A binder for this site must solve a mixed chemical problem: nonpolar and aromatic side chains, which favor burial, lie among charged ones, which need water or a polar partner. The target is a type 12 methyltransferase from Candidatus Pelagibacterales, and the binder is a nanobody. Every structure and binding effect described here is computed, not measured.

Target sequence: MKYPGAELDNFDKATIWRKYIFFQIKKFIKGNVLEVGAGIGSFTNNYKNLPNKITLSEIDQENLSLIKKKFKDANINFTGDLTKNIKRNFDTIMYLNVLEHIEDDTKEINEAFQKLNPGGFLVILVPAHNNLYSEFDKAIGHFRRYEIKYFRNLKVNNSKLIKLNFLDSAGYFLYYINKIFFKKEVYPSKLKIYIWDKFFTPITFILDKILFYKFGKNILYVIQKSDT

Starting nanobody: QVQLVESGGGLVQAGGSLRLSCAASGSISRIVERGWYRQAPGKQRELVAVITRGGKAKYADSVEGRSTISSDNAKNTVYLQLSSLKPEDTAVYYCNALKLLGYSGFDYRDYWGQGTQVTVSS

The two are predicted to dock like this:
Amino acid sequence: MKYPGAELDNFDKATIWRKYIFFQIKKFIKGNVLEVGAGIGSFTNNYKNLPNKITLSEIDQENLSLIKKKFKDANINFTGDLTKNIKRNFDTIMYLNVLEHIEDDTKEINEAFQKLNPGGFLVILVPAHNNLYSEFDKAIGHFRRYEIKYFRNLKVNNSKLIKLNFLDSAGYFLYYINKIFFKKEVYPSKLKIYIWDKFFTPITFILDKILFYKFGKNILYVIQKSDT
Amino acid sequence: QVQLVESGGGLVQAGGSLRLSCAASGSISRIVERGWYRQAPGKQRELVAVITRGGKAKYADSVEGRSTISSDNAKNTVYLQLSSLKPEDTAVYYCNALKLLGYSGFDYRDYWGQGTQVTVSS
Repeated sequence: MKYPGAELDNFDKATIWRKYIFFQIKKFIKGNVLEVGAGIGSFTNNYKNLPNKITLSEIDQENLSLIKKKFKDANINFTGDLTKNIKRNFDTIMYLNVLEHIEDDTKEINEAFQKLNPGGFLVILVPAHNNLYSEFDKAIGHFRRYEIKYFRNLKVNNSKLIKLNFLDSAGYFLYYINKIFFKKEVYPSKLKIYIWDKFFTPITFILDKILFYKFGKNILYVIQKSDT
Repeated sequence: QVQLVESGGGLVQAGGSLRLSCAASGSISRIVERGWYRQAPGKQRELVAVITRGGKAKYADSVEGRSTISSDNAKNTVYLQLSSLKPEDTAVYYCNALKLLGYSGFDYRDYWGQGTQVTVSS
């Protein structure tokens, strides 16, 4: 018998946000693809039907079991290995909200980049702005939030900078409105996530463009490996 | 998968104290919050106390000032100390863990223990 009052989270979470991210990065999803830290495969849903060879990496055993079951009918490879230990190369490697959970992030970037085939893309999405670091970030295991200058000054041998910009300007401005009027929520409620995703994410799609991607709660960083 | 096992319930006289324990096992590395809820007969389940992985605690108004939630990360165990117990504290007490299933902060799953009965006699 299941426990009384057990809560199962049946709401789709941030699905429009994930579609927006897919729209931003879909042209970089080529060939053999590695998604690092696939979690429960929520982003994977956006590209799983493309003709790519897909590998999902996930170190959490419960998550790994969930995505194996979720995608059992798809031609997808699964691994519990860290990127450095995967014995093949990729045309696309994606770290979507993962790098901030890794203590030596610069080392991880360089190791991931070494796993790219020539002409391949490393795609990184991370939370922005050190001054937005909160109890939420600490509670979910973030070592840091990022300043855009970290990526601007980052030297990765044989790389070409393809994209470096902010995303989620609506969320950025809502945070400061929230900070003035709200106090000490650690985790956003399911309703707040739903409202943000359904109503403010379409706004941010337009607002990010109008603001030339110069403001946002997230940083998108894309580098390409030289042909040599 | 996370398993939670409560202990420390039982019969206690009014004015007394008790300490509930909740040990976690399984895939626990992504647990971001631990807590205690209670359900009295004929009532809805209510929050008693929660503690984040960062150590921040929150208490329900009904137990603030007479309860303490703490954690022992080495044992993967969360404790609830209740003092100045009242008959109104009689309930089944449930351990809760909130696990982050993804990395973006949107995908949470709650895990629950089986519950432990606390009975406060007058």

Residues are numbered sequentially along each chain, not by an antibody scheme. Substitutions are always in the binder, and each step starts from the best design so far.

## Step 1: K56T

In CDR2, K56 rests against target E135. Carrying K56T, the binder is predicted to bind about as well as the starting design. Threonine hydrogen-bonds to E135, apparently an even trade for lysine's contact. K56 stays.

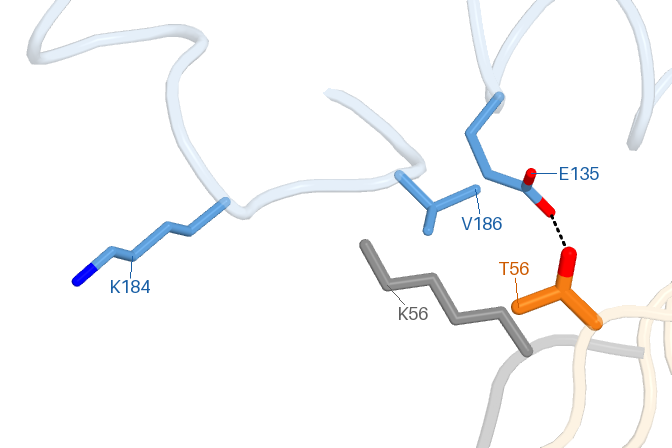
K56T beside target E135, K184 and V186, with the old side chain gray, the new one orange and target residues blue. These views use one predicted model apiece and draw its polar contacts as dashes; a bond that most other predictions lack is treated as absent in the text.

## Step 2: L100M

L100, in CDR3, lies against target I140. What L100M does to predicted binding is strengthen it. Methionine keeps that contact, while binder F106 gains target W17 and binder S104 loses its hydrogen bond to target R18. The flexible side chain may let the loop settle differently, though the contacts offer no clear explanation. M100 is carried forward.

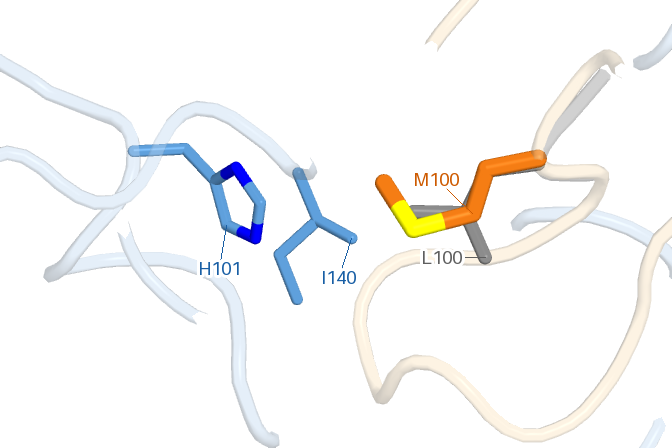
L100M with target H101 and I140.

## Step 3: Y108F

The ring of CDR3 residue Y108 meets target Y187. Versus the best design so far, Y108F is predicted to bind better. Phenylalanine touches target Y3 as well as Y187. Binder D107 gains a salt bridge to target K13, and some other contacts lapse. Shedding a hydroxyl with no evident target partner may make the ring easier to bury. F108 is kept.

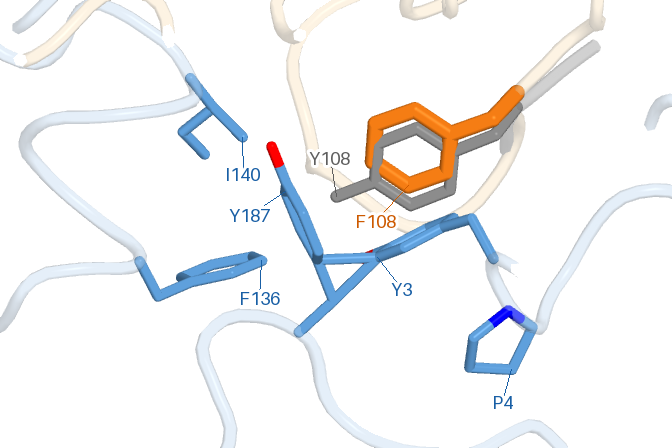
Y108F with target Y3, P4, F136, I140 and Y187.

## Step 4: S104D

S104, in CDR3, only grazes target R18, N97 and F136. Relative to the best design so far, S104D does not alter the predicted association. Aspartate forms a salt bridge with R18 and contacts N97, but the cost of stripping water from a charge may cancel the benefit. Binder D107 also comes near the like-charged target D12. S104 stays.

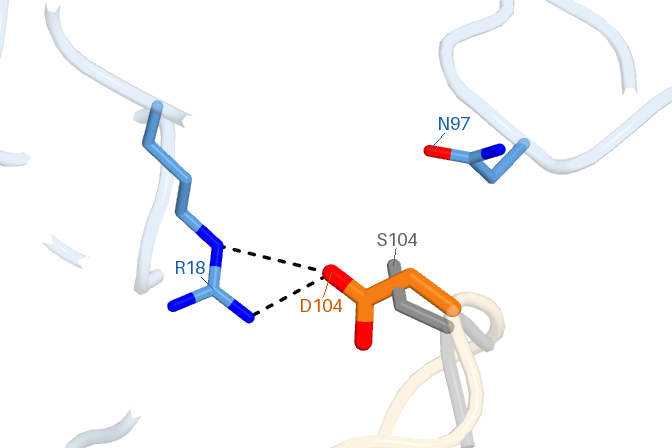
S104D with target R18 and N97.

## Step 5: V32T

In CDR1, V32 nestles against target A139, I140 and Y187. With V32T, the binder is improved in predicted binding. Threonine retains those neighbors and hydrogen-bonds to Y187 through both side chain and backbone. The likely advantage is that it keeps valine's branched shape while adding a hydroxyl where a partner is available. T32 is carried forward.

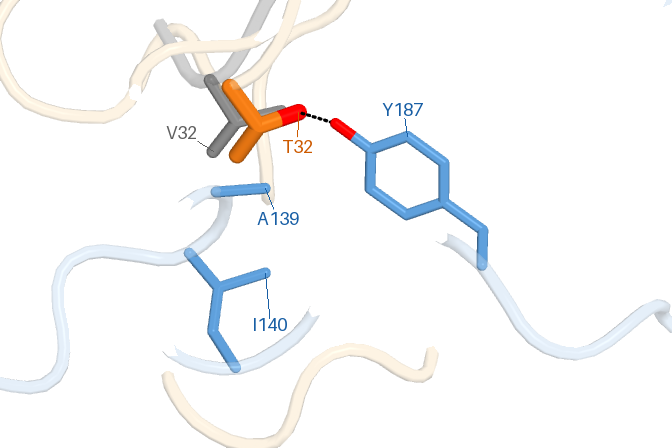
V32T with target A139, I140 and Y187.

## Step 6: S104D

With T32 in place, binder S104 still only brushes target R18, N97 and F136. S104D is expected to leave binding as it is. The salt bridge to R18 forms again, and binder D107 switches from target K13 to R18. Two carboxylates sharing one arginine may add little. The substitution is set aside.

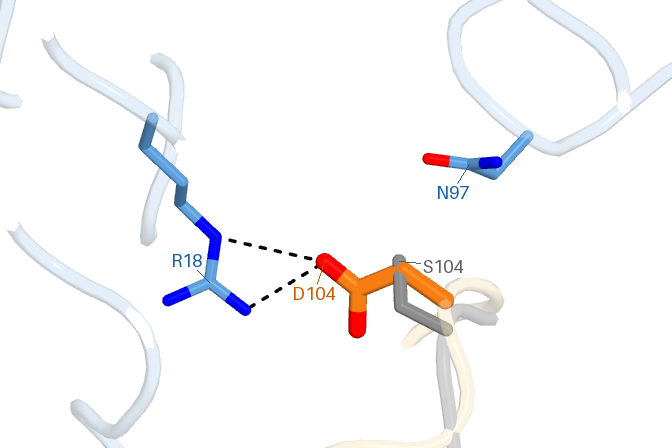
S104D, in the T32 background, with target R18 and N97.

## Step 7: S29Q+T32S+T52P+R109S

In CDR1, S29 skims target D60, and T32 holds the A139, I140 and Y187 patch. CDR2's T52 touches target V186, and CDR3's R109 forms a salt bridge with target E62. Versus the best design so far, this combination is predicted to bind worse.

Q29 and S109 make no lasting target contact, S32 loses the backbone hydrogen bond to Y187, and P52 still touches V186. Losing the salt bridge and backbone bond could outweigh new polar contacts elsewhere, but no single substitution can be blamed. None is kept.

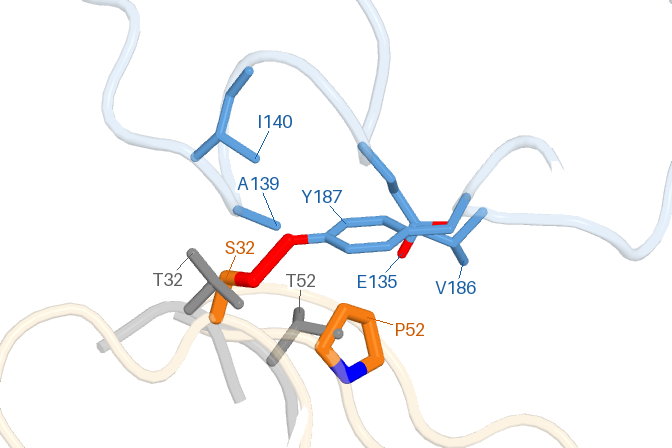
T32S and T52P with target E135, A139, I140, V186 and Y187.

## Step 8: R53N

R53, in CDR2, lies along target A139 and G141. R53N leaves the modelled association essentially unaltered. Asparagine keeps A139, while binder S27 and S29 gain hydrogen bonds to the target's E62 backbone and D60, respectively. Arginine's length and charge seem dispensable, or their loss is offset. R53 stays.

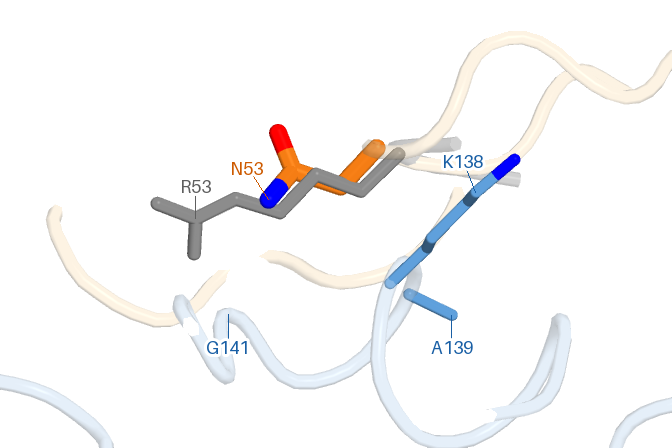
R53N with target K138, A139 and G141.

## Step 9: L98K

L98, at the base of CDR3, contacts target Y187. Carrying L98K, the binder is unchanged in predicted binding. Lysine hardly reaches the ring, suggesting that leucine's contact contributes little. L98 remains in place.

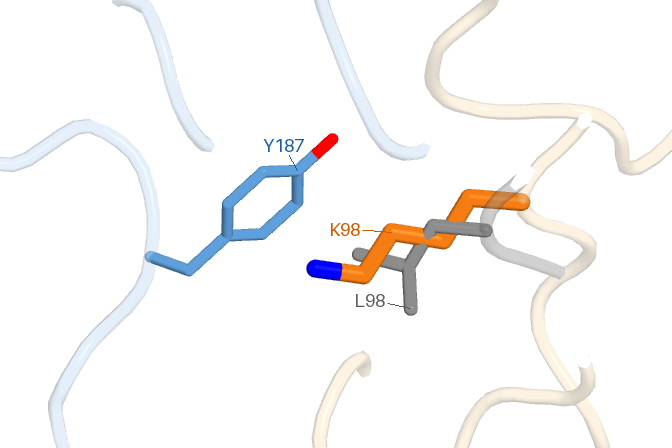
L98K with target Y187.

## Step 10: L98K+Y103L+S104D+F106I

All these positions lie in CDR3. L98 touches target Y187, and S104 sits loosely by target R18, N97 and F136. Y103 fits among target G37, G39, E58, V98 and H101, hydrogen-bonding to E58 and, through its backbone, to H101. F106 meets target K13, A14, I193 and W196. Together, the substitutions strengthen predicted binding.

K98 contacts Y187, and D104 forms its salt bridge with R18. L103 keeps V98, H101 and the backbone bond but gives up the glycines and E58, while I106 lets go of I193. Elsewhere, binder M100 reaches target H101, and the backbone of binder L101 bonds to target N63.

Smaller side chains may let the loop seat better. L98K and S104D were each neutral alone, but that does not establish which substitution or pairing matters here. The whole set is carried forward.

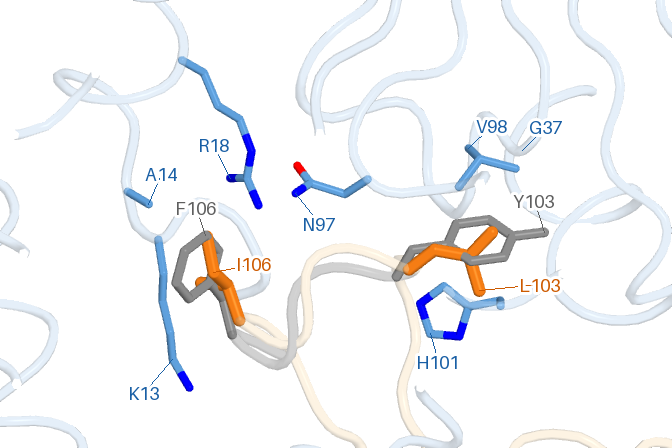
Y103L and F106I with target K13, A14, R18, G37, N97, V98 and H101.

## Step 11: E33R+M100L+I106F+D107E

CDR1's E33 touches target Y187. In CDR3, M100 contacts target H101 and I140, I106 meets target K13, A14 and W196, and D107 touches target F11 while pairing with R18. Versus the best design so far, the combination is predicted to bind equally well.

R33 keeps Y187 despite the reversed charge, L100 loses H101, F106 trades K13 for target W17 and I193, and E107 preserves the salt bridge. Gains and losses may cancel, so each substitution need not be neutral alone. None is adopted.

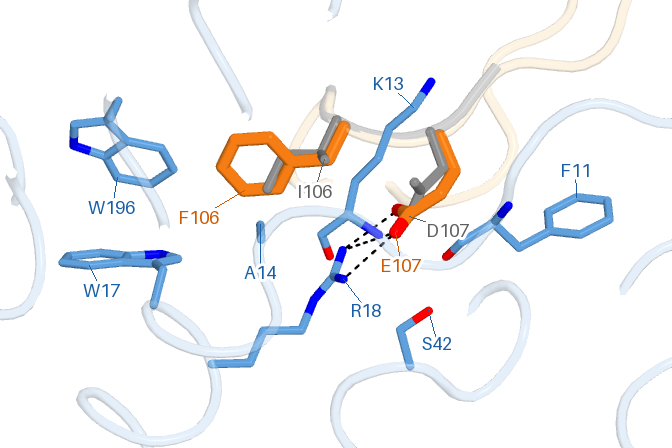
I106F and D107E with target F11, K13, A14, W17, R18, S42 and W196.

## Step 12: I106L

Binder I106 sits against target K13, A14 and W196. I106L does not shift the computed association. Leucine retains A14 and W196 without K13, suggesting that the exact branching matters little. I106 stays.

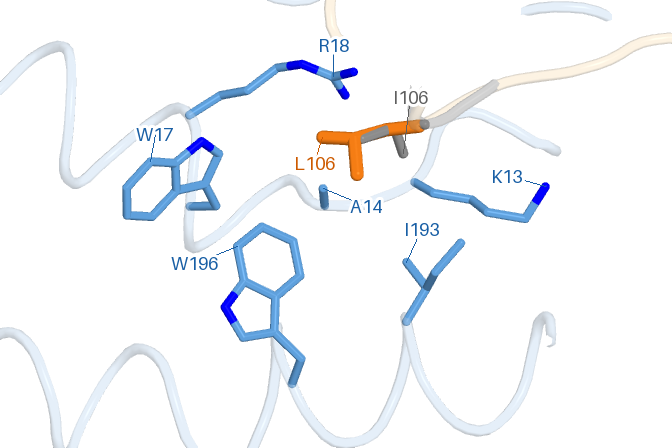
I106L with target K13, A14, W17, R18, I193 and W196.

## Step 13: I106F

I106F restores the original ring where isoleucine meets target K13, A14 and W196. Carrying it, the binder is unchanged in expected binding. Phenylalanine contacts target A14, W17 and W196. This patch appears to accept various hydrophobic shapes, and F106I alone probably does not explain step 10. I106 is retained.

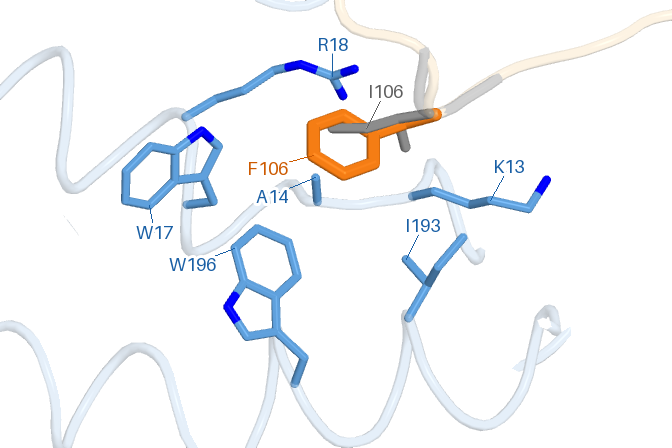
I106F with target K13, A14, W17, R18, I193 and W196.

## Step 14: D110L

D110, in CDR3, has no persistent target partner. D110L is predicted to leave binding as it is. Leucine touches target E7, and their backbones hydrogen-bond, but binder F108 loses target F136, possibly offsetting the gain. D110 stays.

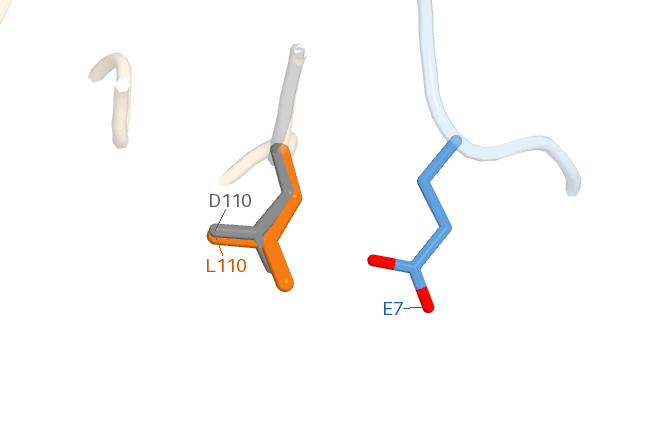
D110L with target E7.

## Step 15: K56F

Binder K56 now lies against target E135 and V186. Versus the best design so far, K56F is expected to bind equally well. The ring keeps both neighbors. With lysine, threonine and phenylalanine all tolerated, this position seems not to depend on charge. K56 remains.

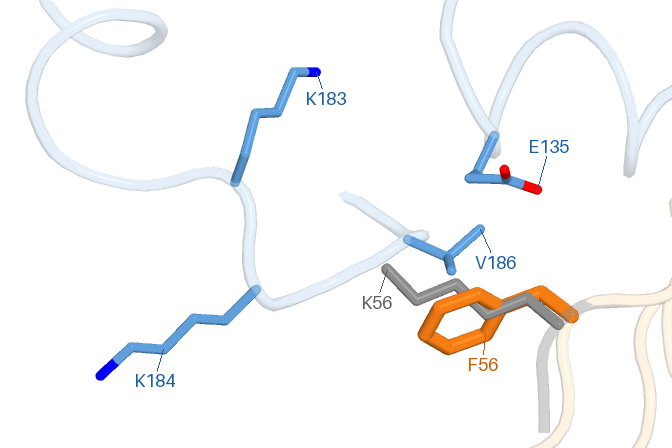
K56F with target E135, K183, K184 and V186.

## Step 16: Y111G

Y111, at the end of CDR3, touches and hydrogen-bonds to target E62. Y111G does not appreciably alter the predicted association. Glycine makes no stable target contact, so the lost bond may be one that water readily replaces. Y111 stays.

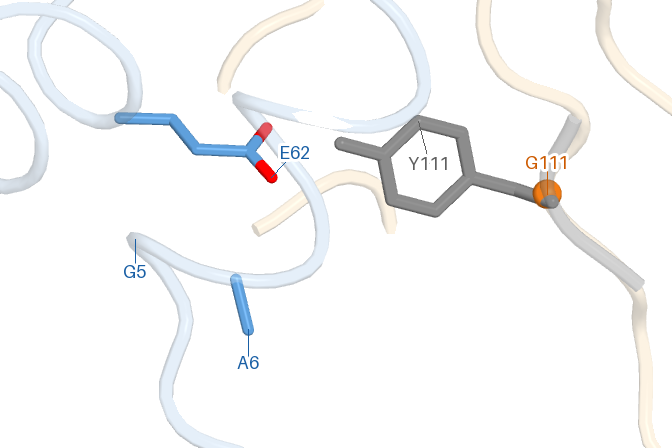
Y111G with target G5, A6 and E62.

## Step 17: G105D

G105, within CDR3, makes only glancing contact with target F136 and I140. Carrying G105D, the binder is greatly impaired in predicted binding. Aspartate presses against both residues, probably burying a charge on a nonpolar surface. The loop may also need glycine's small size or backbone freedom. G105 stays.

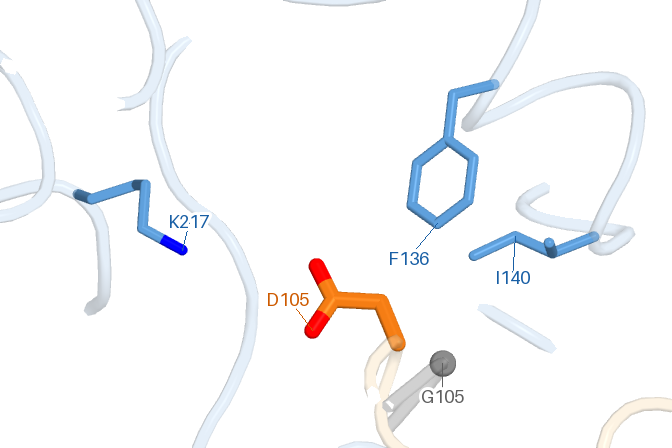
G105D with target F136, I140 and K217.

## What this target wants

The best design overall comes from step 10. It carries V32T+L98K+L100M+Y103L+S104D+F106I+Y108F and is predicted to bind far better than the start, with a confidently modelled interface.

Final nanobody: QVQLVESGGGLVQAGGSLRLSCAASGSISRITERGWYRQAPGKQRELVAVITRGGKAKYADSVEGRSTISSDNAKNTVYLQLSSLKPEDTAVYYCNAKKMLGLDGIDFRDYWGQGTQVTVSS

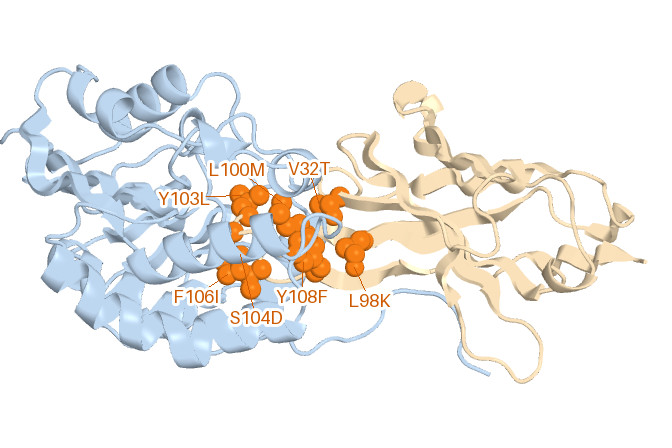
The final complex, with the target pale blue, the binder pale orange and side chains that differ from the start as orange spheres.

The predictions favor careful matching around target F136, A139, I140 and Y187: threonine at binder position 32 for shape and hydrogen bonding, methionine at 100 and phenylalanine at 108. Binder L101 and L103 add nonpolar contacts and backbone bonds to target N63 and H101, respectively, although L103 is favored only as part of a combination. Position 106 accepts isoleucine, leucine or phenylalanine against target A14 and W196.

In the final model, binder K99 pairs with target D60 and E62, binder R30 with target E58, and binder D104 and D107 with target R18. An added salt bridge alone, however, brings no predicted gain at 104. Binder positions 53, 56, 98, 110 and 111 tolerate the alternatives tried.

The predictions disfavor changing 29, 32, 52 and 109 together as in step 7. Above all, they favor keeping glycine at 105 over placing a carboxylate against target F136 and I140.